# Mutating an antibody Fv against a DUF3006 domain-containing protein

The target is a DUF3006 domain-containing protein from Bacillota, with this sequence: MKAVIDRWEGEYAVLDIQGKIANIKKDQIPPDAREGDVLVKKHGQWMVDRKSSEKIKQETDHLADELWED

The starting binder is an antibody Fv, made of heavy and light variable domains: VH: QVQLQQPGAELVQPGTSVRLSCKASGYTFTNYLMHWVKQRPGQGLEWIGEIEPPFGIANYNEKFKTKATLTVDKSSSTAYMQLSSLTSEDSAVYYCTRELPNSWVFPYWGQGTLVTVSA VL: DIQMTQSPASLSASVGETVTITCRASGNIGKYVAWYQQKQGKSPQLLVYNANTLADGVPSRFSGSESGTQYSLKINSLQPEDFGSYYCQHYYEAPLTFGSGTKLELK

Predicted starting complex, target first:
Amino acid sequence: MKAVIDRWEGEYAVLDIQGKIANIKKDQIPPDAREGDVLVKKHGQWMVDRKSSEKIKQETDHLADELWED
Amino acid sequence: QVQLQQPGAELVQPGTSVRLSCKASGYTFTNYLMHWVKQRPGQGLEWIGEIEPPFGIANYNEKFKTKATLTVDKSSSTAYMQLSSLTSEDSAVYYCTRELPNSWVFPYWGQGTLVTVSA
Amino acid sequence: DIQMTQSPASLSASVGETVTITCRASGNIGKYVAWYQQKQGKSPQLLVYNANTLADGVPSRFSGSESGTQYSLKINSLQPEDFGSYYCQHYYEAPLTFGSGTKLELK
């Protein structure tokens, strides 16, 4: 149900959908989506899940901060 | 014109499996998701799942996750649904249906296949 | 999962009457409701989507509406071809679910 945008390749987004890789045309992806965003499918459309995407970014930022000493 | 062709009927034995077909024409098969819907006689409609023809990635109603397996054959523009471990509860009409672009709304339906699981 | 509770289960009416069929969603689903007609022995046919948008070729005597989590299909001035079964469907999120149906019969 959820997917992560792994990278862009030409006219396609490379999505990780439950561990499987799929190439989805960019016009099926929201225009404001970026690599690393979490997508959820609602009403038949891929949409950026802002809550999950922000949670992942916050967790990544926290881990980076922990790598710095003192 | 969009057409989805399904066999009219299948008579099957309990405990076996059956594979239902849905041959699409009149559109580019790989551009649209295919869905499957169950209707028991005199009862309502149940969504089974969807499949993306270019990648074969299926999304199932949890109720059917172990009962149904969705596949596609892009070279023949045909979607398939396999029903396993058949019981009398599986006796129903099964429809394939194509969605509107980027919407879970179903304007195109096959004629349905009546599956009868003999007692 | 979101359920659609449809009423009535059956309805008898005469040609020329106006009828209303309702569905209530068990959660907030916004405008993401469709209505289907199924004539005896035929596949479902899309009537309405986005709660109140008529599908192509559907007569204007059909209309959809929403109020909170209640959704209605109204058929003004019934015609002989309108008798059959009607189903609502939500499509806000998976799994998609349908109402139990309303059989509309000629009185």

All structures here are computer models, and every effect on binding is predicted from them rather than measured. Numbering runs sequentially along each chain and follows no antibody scheme. Binder residues are marked heavy or light.

In the starting model, the target stretch from Lys41 to Gln45 runs from a strand through a short loop into another strand. Heavy Trp104 lies along target Lys41, Lys42, His43 and Gly44, while light Tyr32, Tyr91 and Tyr92 gather around target His43. Heavy Glu50 forms a salt bridge with target Lys41, and heavy Asn102 makes a backbone hydrogen bond with target Gln45. Nearby, CDR-H2 rests against target Met1, Ile17, Ala22 and Asn23.

Each mutant is built on the baseline, the best design so far, and compared with it.

## Light Tyr92Asp

If we make light Tyr92Asp, do we lose affinity?

Prediction: No, we gain it. In CDR-L3, the tyrosine rests against target His43, and their backbones share a hydrogen bond. Aspartate keeps that bond, adds another to the histidine and forms a salt bridge with target Lys42, as neighbouring light Glu93 now does too. Negative charge beside this lysine probably outweighs the lost ring contact. The mutation joins the baseline.

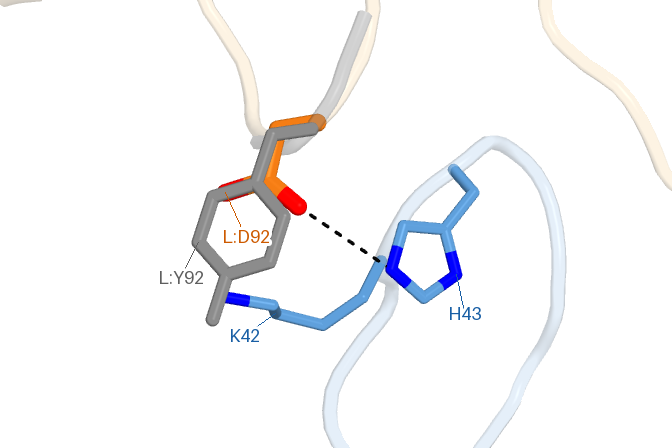
Light Tyr92Asp is shown with the old side chain in gray, the new one in orange and target Lys42 and His43 in blue. The close-ups each come from a single predicted structure, whose polar contacts are dashed; a bond that most other predictions lack is treated as absent in the text.

## Heavy Trp104Tyr

Say we engineer heavy Trp104Tyr into the binder. Gain, loss, or no real change in binding?

Prediction: A large loss. In the baseline, this CDR-H3 tryptophan spans target Lys41 through Gly44 and shares a backbone hydrogen bond with target His43. The mutant cannot be placed reliably on the target, so its contacts are unknown. A single ring may be too small to cover this stretch.

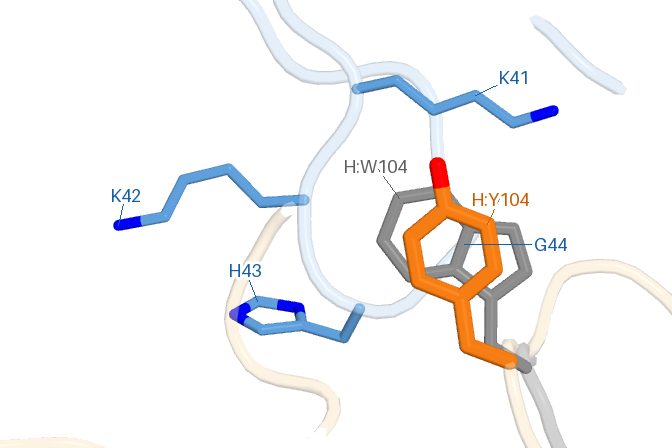
Heavy Trp104Tyr is shown with target Lys41, Lys42, His43 and Gly44.

## Light Tyr32Leu

Put plainly, does light Tyr32Leu help or harm binding?

Prediction: It harms binding badly. This CDR-L1 tyrosine lies against target His43, and with leucine the model finds no dependable arrangement. Leucine is hydrophobic but lacks a flat aromatic face and a hydroxyl, either of which could matter beside a histidine.

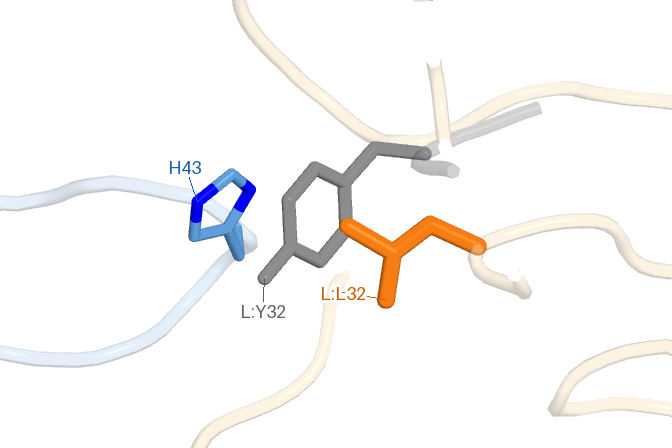
Light Tyr32Leu is shown with target His43.

## Light Tyr91Arg

What does light Tyr91Arg do to affinity for the target?

Prediction: Nothing meaningful; affinity holds steady. In CDR-L3, ring contact with target His43 gives way to a hydrogen bond to that residue's backbone, while heavy Trp104 loses its own backbone bond there. The changes may offset each other, and the baseline keeps tyrosine.

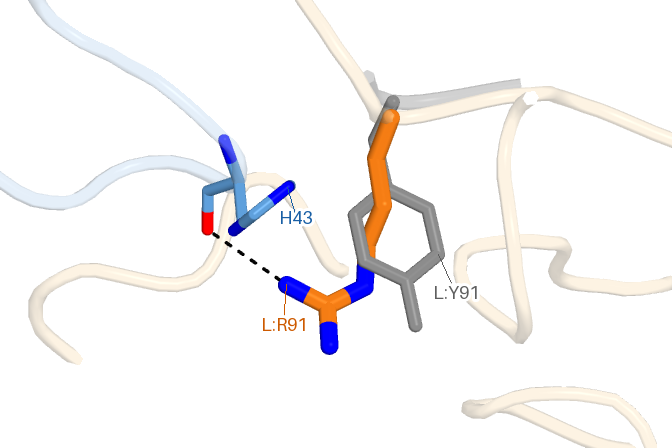
Light Tyr91Arg is shown with target His43.

## Light Tyr32Thr

What happens to binding if we go with light Tyr32Thr?

Prediction: It gets much weaker. The ring that meets target His43 is gone, and no trustworthy model of the complex emerges. Threonine keeps a hydroxyl but holds it close to the backbone, probably too far back to stand in for tyrosine.

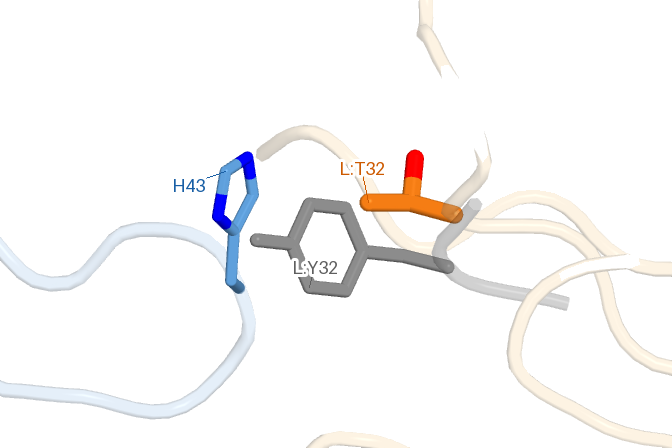
Light Tyr32Thr is shown with target His43.

## Light Tyr32Val

If we make light Tyr32Val, do we lose affinity?

Prediction: Yes, affinity falls sharply. The mutant's placement is too uncertain to read contacts from. Valine is roughly threonine's nonpolar counterpart, so a short branched side chain seems unable to replace the ring against target His43, whatever its polarity.

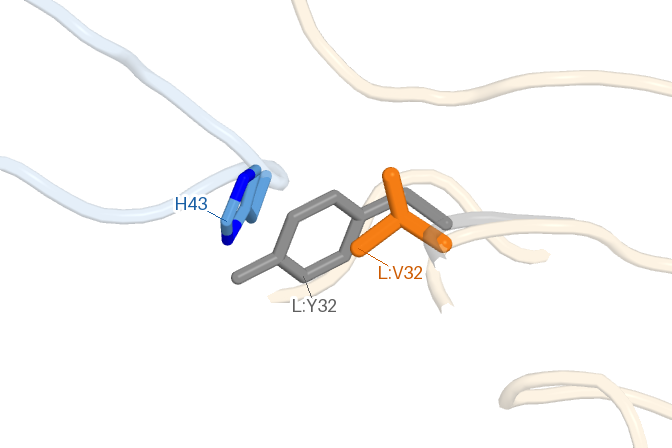
Light Tyr32Val is shown with target His43.

## Heavy Asn59Phe

Say we engineer heavy Asn59Phe into the binder. Gain, loss, or no real change in binding?

Prediction: A gain. This CDR-H2 asparagine touches only target Met1, whereas phenylalanine reaches target Met1, Ile17 and Trp46. These form a hydrophobic patch, which likely suits a nonpolar ring better than a small amide. Elsewhere, heavy Phe55 picks up target Tyr12 and heavy Trp104 picks up target Met1, while heavy Ile57 loses target Ile17. The mutation is carried forward with light Tyr92Asp.

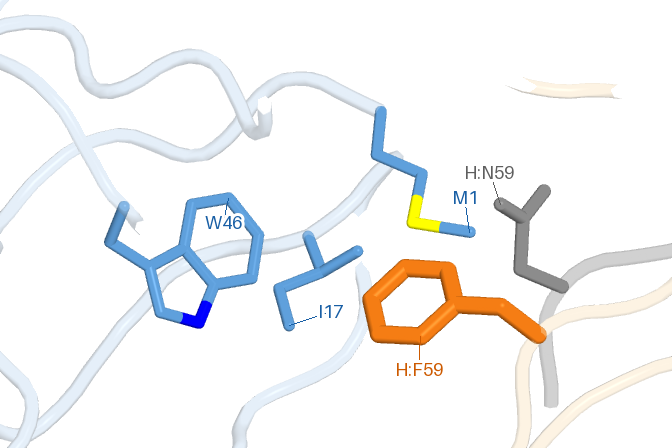
Heavy Asn59Phe is shown with target Met1, Ile17 and Trp46.

## Heavy Phe106Leu

Does heavy Phe106Leu help or harm binding?

Prediction: Neither, really. This CDR-H3 position has no lasting contact with the target as either phenylalanine or leucine, which may be why it tolerates the hydrophobic swap. The baseline is unchanged.

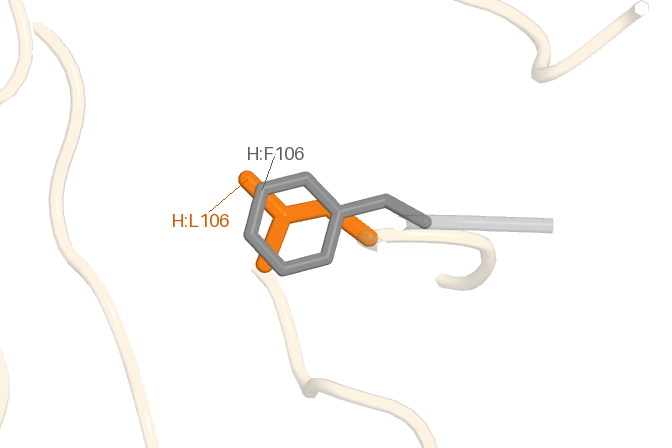
Heavy Phe106Leu is shown with no target residue near enough to draw.

## Light Tyr32Ser

What does light Tyr32Ser do to affinity for the target?

Prediction: It lowers affinity greatly. Serine only grazes target His43, where tyrosine sits snugly. Heavy Phe59 also loses target Trp46, and heavy Trp104 loses target Met1. These losses in the other chain suggest that the tyrosine helps seat the whole Fv.

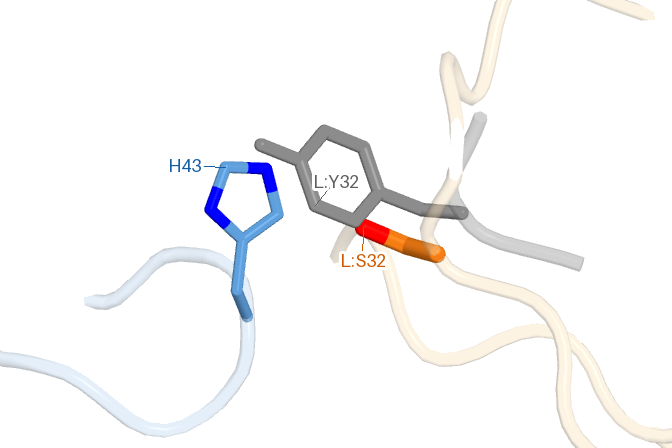
Light Tyr32Ser is shown with target His43.

## Heavy Ser103Thr

What happens to binding if we go with heavy Ser103Thr?

Prediction: It is roughly unchanged. At this CDR-H3 position, both residues merely brush target His43 and Gly44, so the added methyl group apparently finds little to do. Serine stays in the baseline.

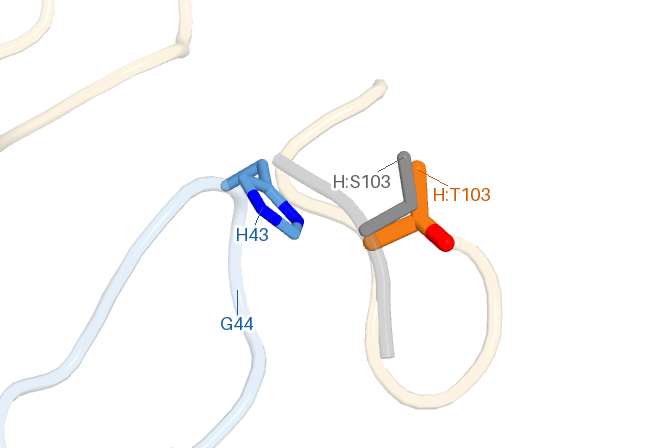
Heavy Ser103Thr is shown with target His43 and Gly44.

## Light Tyr32Asp

If we make light Tyr32Asp, do we lose affinity?

Prediction: Yes, a great deal. Aspartate still lies against target His43 and even adds a hydrogen bond to it. Yet heavy Phe59 again loses target Trp46, and heavy Trp104 loses target Met1. Touching the histidine is apparently not enough, and tyrosine's size and shape may be what supports the wider interface.

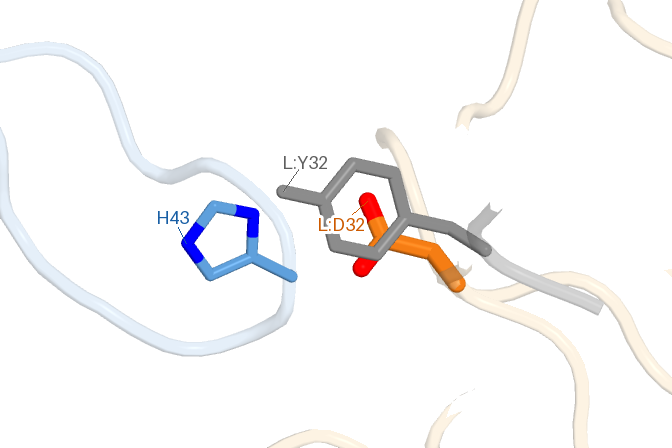
Light Tyr32Asp is shown with target His43.

## Light Tyr91Phe

Say we engineer light Tyr91Phe into the binder. Gain, loss, or no real change in binding?

Prediction: No real change. Phenylalanine preserves the ring contact with target His43 and adds a hydrogen bond between their backbones. Together with the arginine mutant, this suggests that neither the hydroxyl nor the ring is essential here. The baseline retains tyrosine.

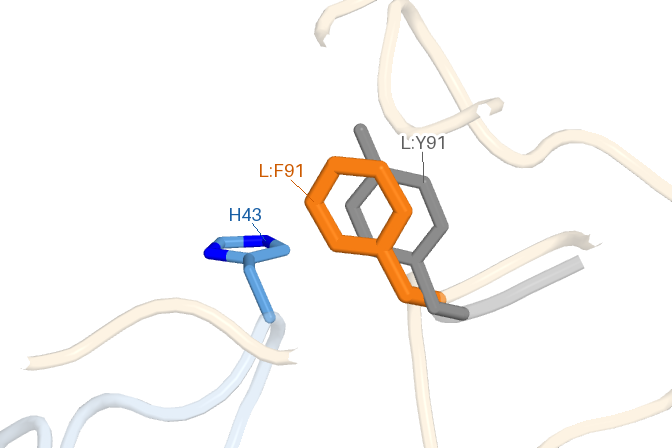
Light Tyr91Phe is shown with target His43.

## Light Tyr32Arg

Does light Tyr32Arg help or harm binding?

Prediction: It harms binding severely. Replacing the ring beside target His43 with arginine leaves no reliable complex to inspect. Length alone seems no substitute for tyrosine's shape, and positive charge may be unwelcome near this lysine-bearing stretch.

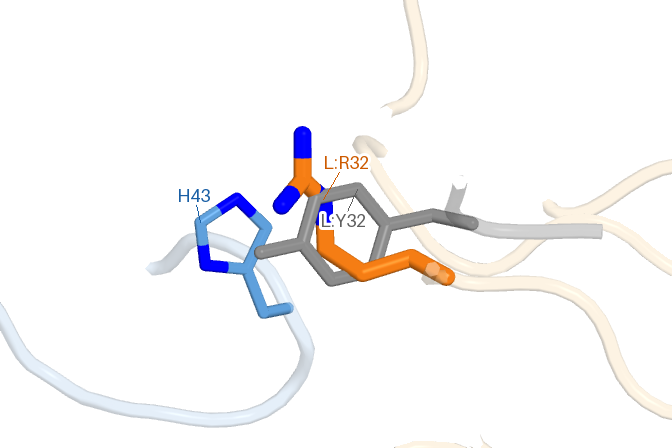
Light Tyr32Arg is shown with target His43.

## Heavy Glu52Met

What does heavy Glu52Met do to affinity for the target?

Prediction: It raises affinity greatly. This CDR-H2 glutamate has no consistent partner on the target, while methionine settles against target Ile17. Heavy Ile57 regains that isoleucine too, and heavy Phe55 trades target Tyr12 for target Ala22 and Ile24. Replacing a charge with a flexible nonpolar chain probably lets the loop fit the hydrophobic face of these strands. The predicted gain comes even though light Asp92 loses its salt bridge to target Lys42. The mutation joins light Tyr92Asp and heavy Asn59Phe in the baseline.

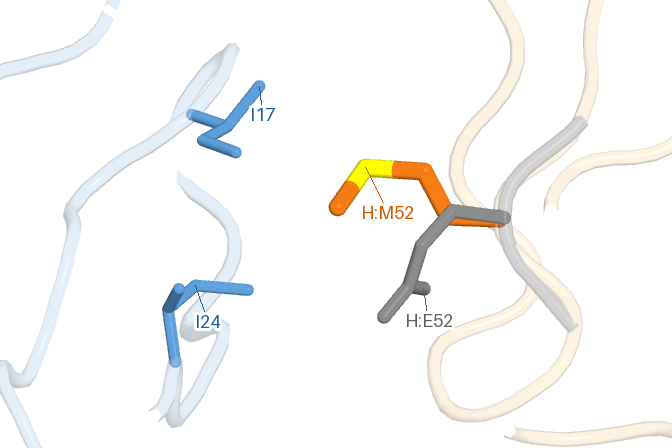
Heavy Glu52Met is shown with target Ile17 and Ile24, with the old binder overlaid on the new pose.

## Heavy Trp104Leu

What happens to binding if we go with heavy Trp104Leu?

Prediction: It gets far weaker. Tryptophan covers target Met1 and Lys41 through Gly44, but leucine reaches only target His43 and Gly44. The salt bridge from heavy Glu50 to target Lys41 also disappears, heavy Trp47 loses target Met1, and heavy Phe59 loses target Trp46. The broad indole ring appears to tie the loop and the hydrophobic patch into one interface.

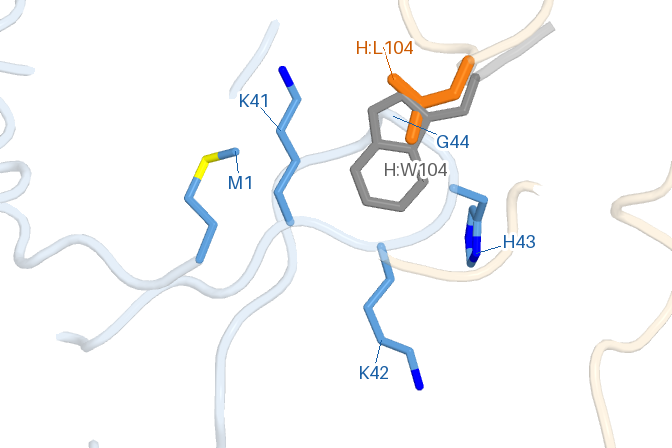
Heavy Trp104Leu is shown with target Met1 and Lys41 through Gly44.

## Heavy Asn102Tyr

If we make heavy Asn102Tyr, do we lose affinity?

Prediction: No, affinity is kept at about the same level. In CDR-H3, asparagine's hydrogen bond to target Gln28 is replaced by packing against it, and the backbone hydrogen bond with target Gln45 survives. The trade looks even, and the baseline keeps asparagine.

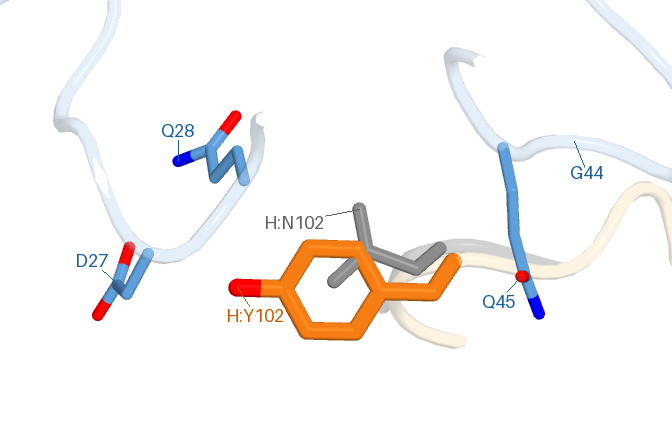
Heavy Asn102Tyr is shown with target Asp27, Gln28, Gly44 and Gln45.

## Heavy Leu33Arg

Say we engineer heavy Leu33Arg into the binder. Gain, loss, or no real change in binding?

Prediction: A loss. This CDR-H1 leucine hardly reaches target Lys41, whereas arginine presses against it, bringing two positive charges together. Heavy Phe59 also loses target Trp46. Arginine does hydrogen-bond to the backbone of target Gly44, light Tyr91 gains a backbone bond with target His43, and light Asp92 recovers its salt bridge to target Lys42. Repulsion and lost packing probably outweigh these additions, and leucine stays.

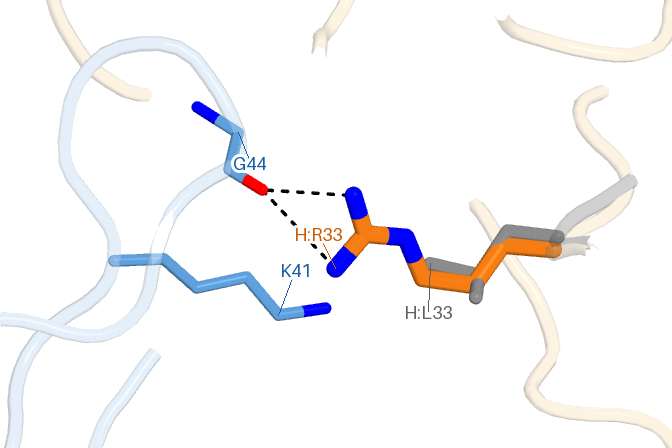
Heavy Leu33Arg is shown with target Lys41 and Gly44.

## The resulting design

The best design combines light Tyr92Asp, heavy Asn59Phe and heavy Glu52Met. Its interface is modelled with confidence, and it is predicted to bind far better than the starting Fv.

Its sequence is: VH: QVQLQQPGAELVQPGTSVRLSCKASGYTFTNYLMHWVKQRPGQGLEWIGEIMPPFGIAFYNEKFKTKATLTVDKSSSTAYMQLSSLTSEDSAVYYCTRELPNSWVFPYWGQGTLVTVSA VL: DIQMTQSPASLSASVGETVTITCRASGNIGKYVAWYQQKQGKSPQLLVYNANTLADGVPSRFSGSESGTQYSLKINSLQPEDFGSYYCQHYDEAPLTFGSGTKLELK

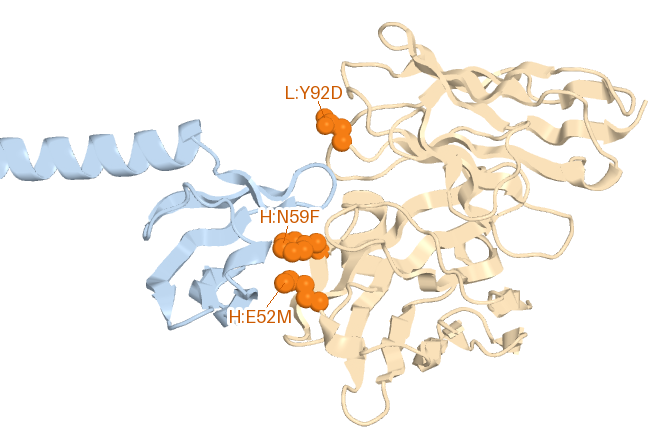
The whole final complex is shown with the target in pale blue, the binder in pale orange and the mutated side chains as orange spheres.

## What this target wants from a binder

The predictions favor nonpolar side chains facing the patch of target Met1, Ile17 and Trp46. Heavy Met52 gives the largest modelled gain and heavy Phe59 also helps, while heavy Phe55 and Ile57 extend the contact along the strands.

Around target His43, they favor keeping two large aromatics, heavy Trp104 and light Tyr32. Every replacement tried at either position is predicted to weaken binding greatly, though no other aromatic is tested at light position 32.

Near the target's lysines, they favor acidic side chains. Heavy Glu50 pairs with target Lys41 and light Glu93 with target Lys42. Aspartate is also preferred to tyrosine at light position 92, although in the final model it holds only a backbone hydrogen bond with target His43.

Light position 91 and heavy positions 102, 103 and 106 accept the substitutions tried, with no clear computed benefit. The predictions argue against shrinking heavy Trp104, removing the ring of light Tyr32, returning glutamate to heavy position 52, or placing a positive charge against target Lys41.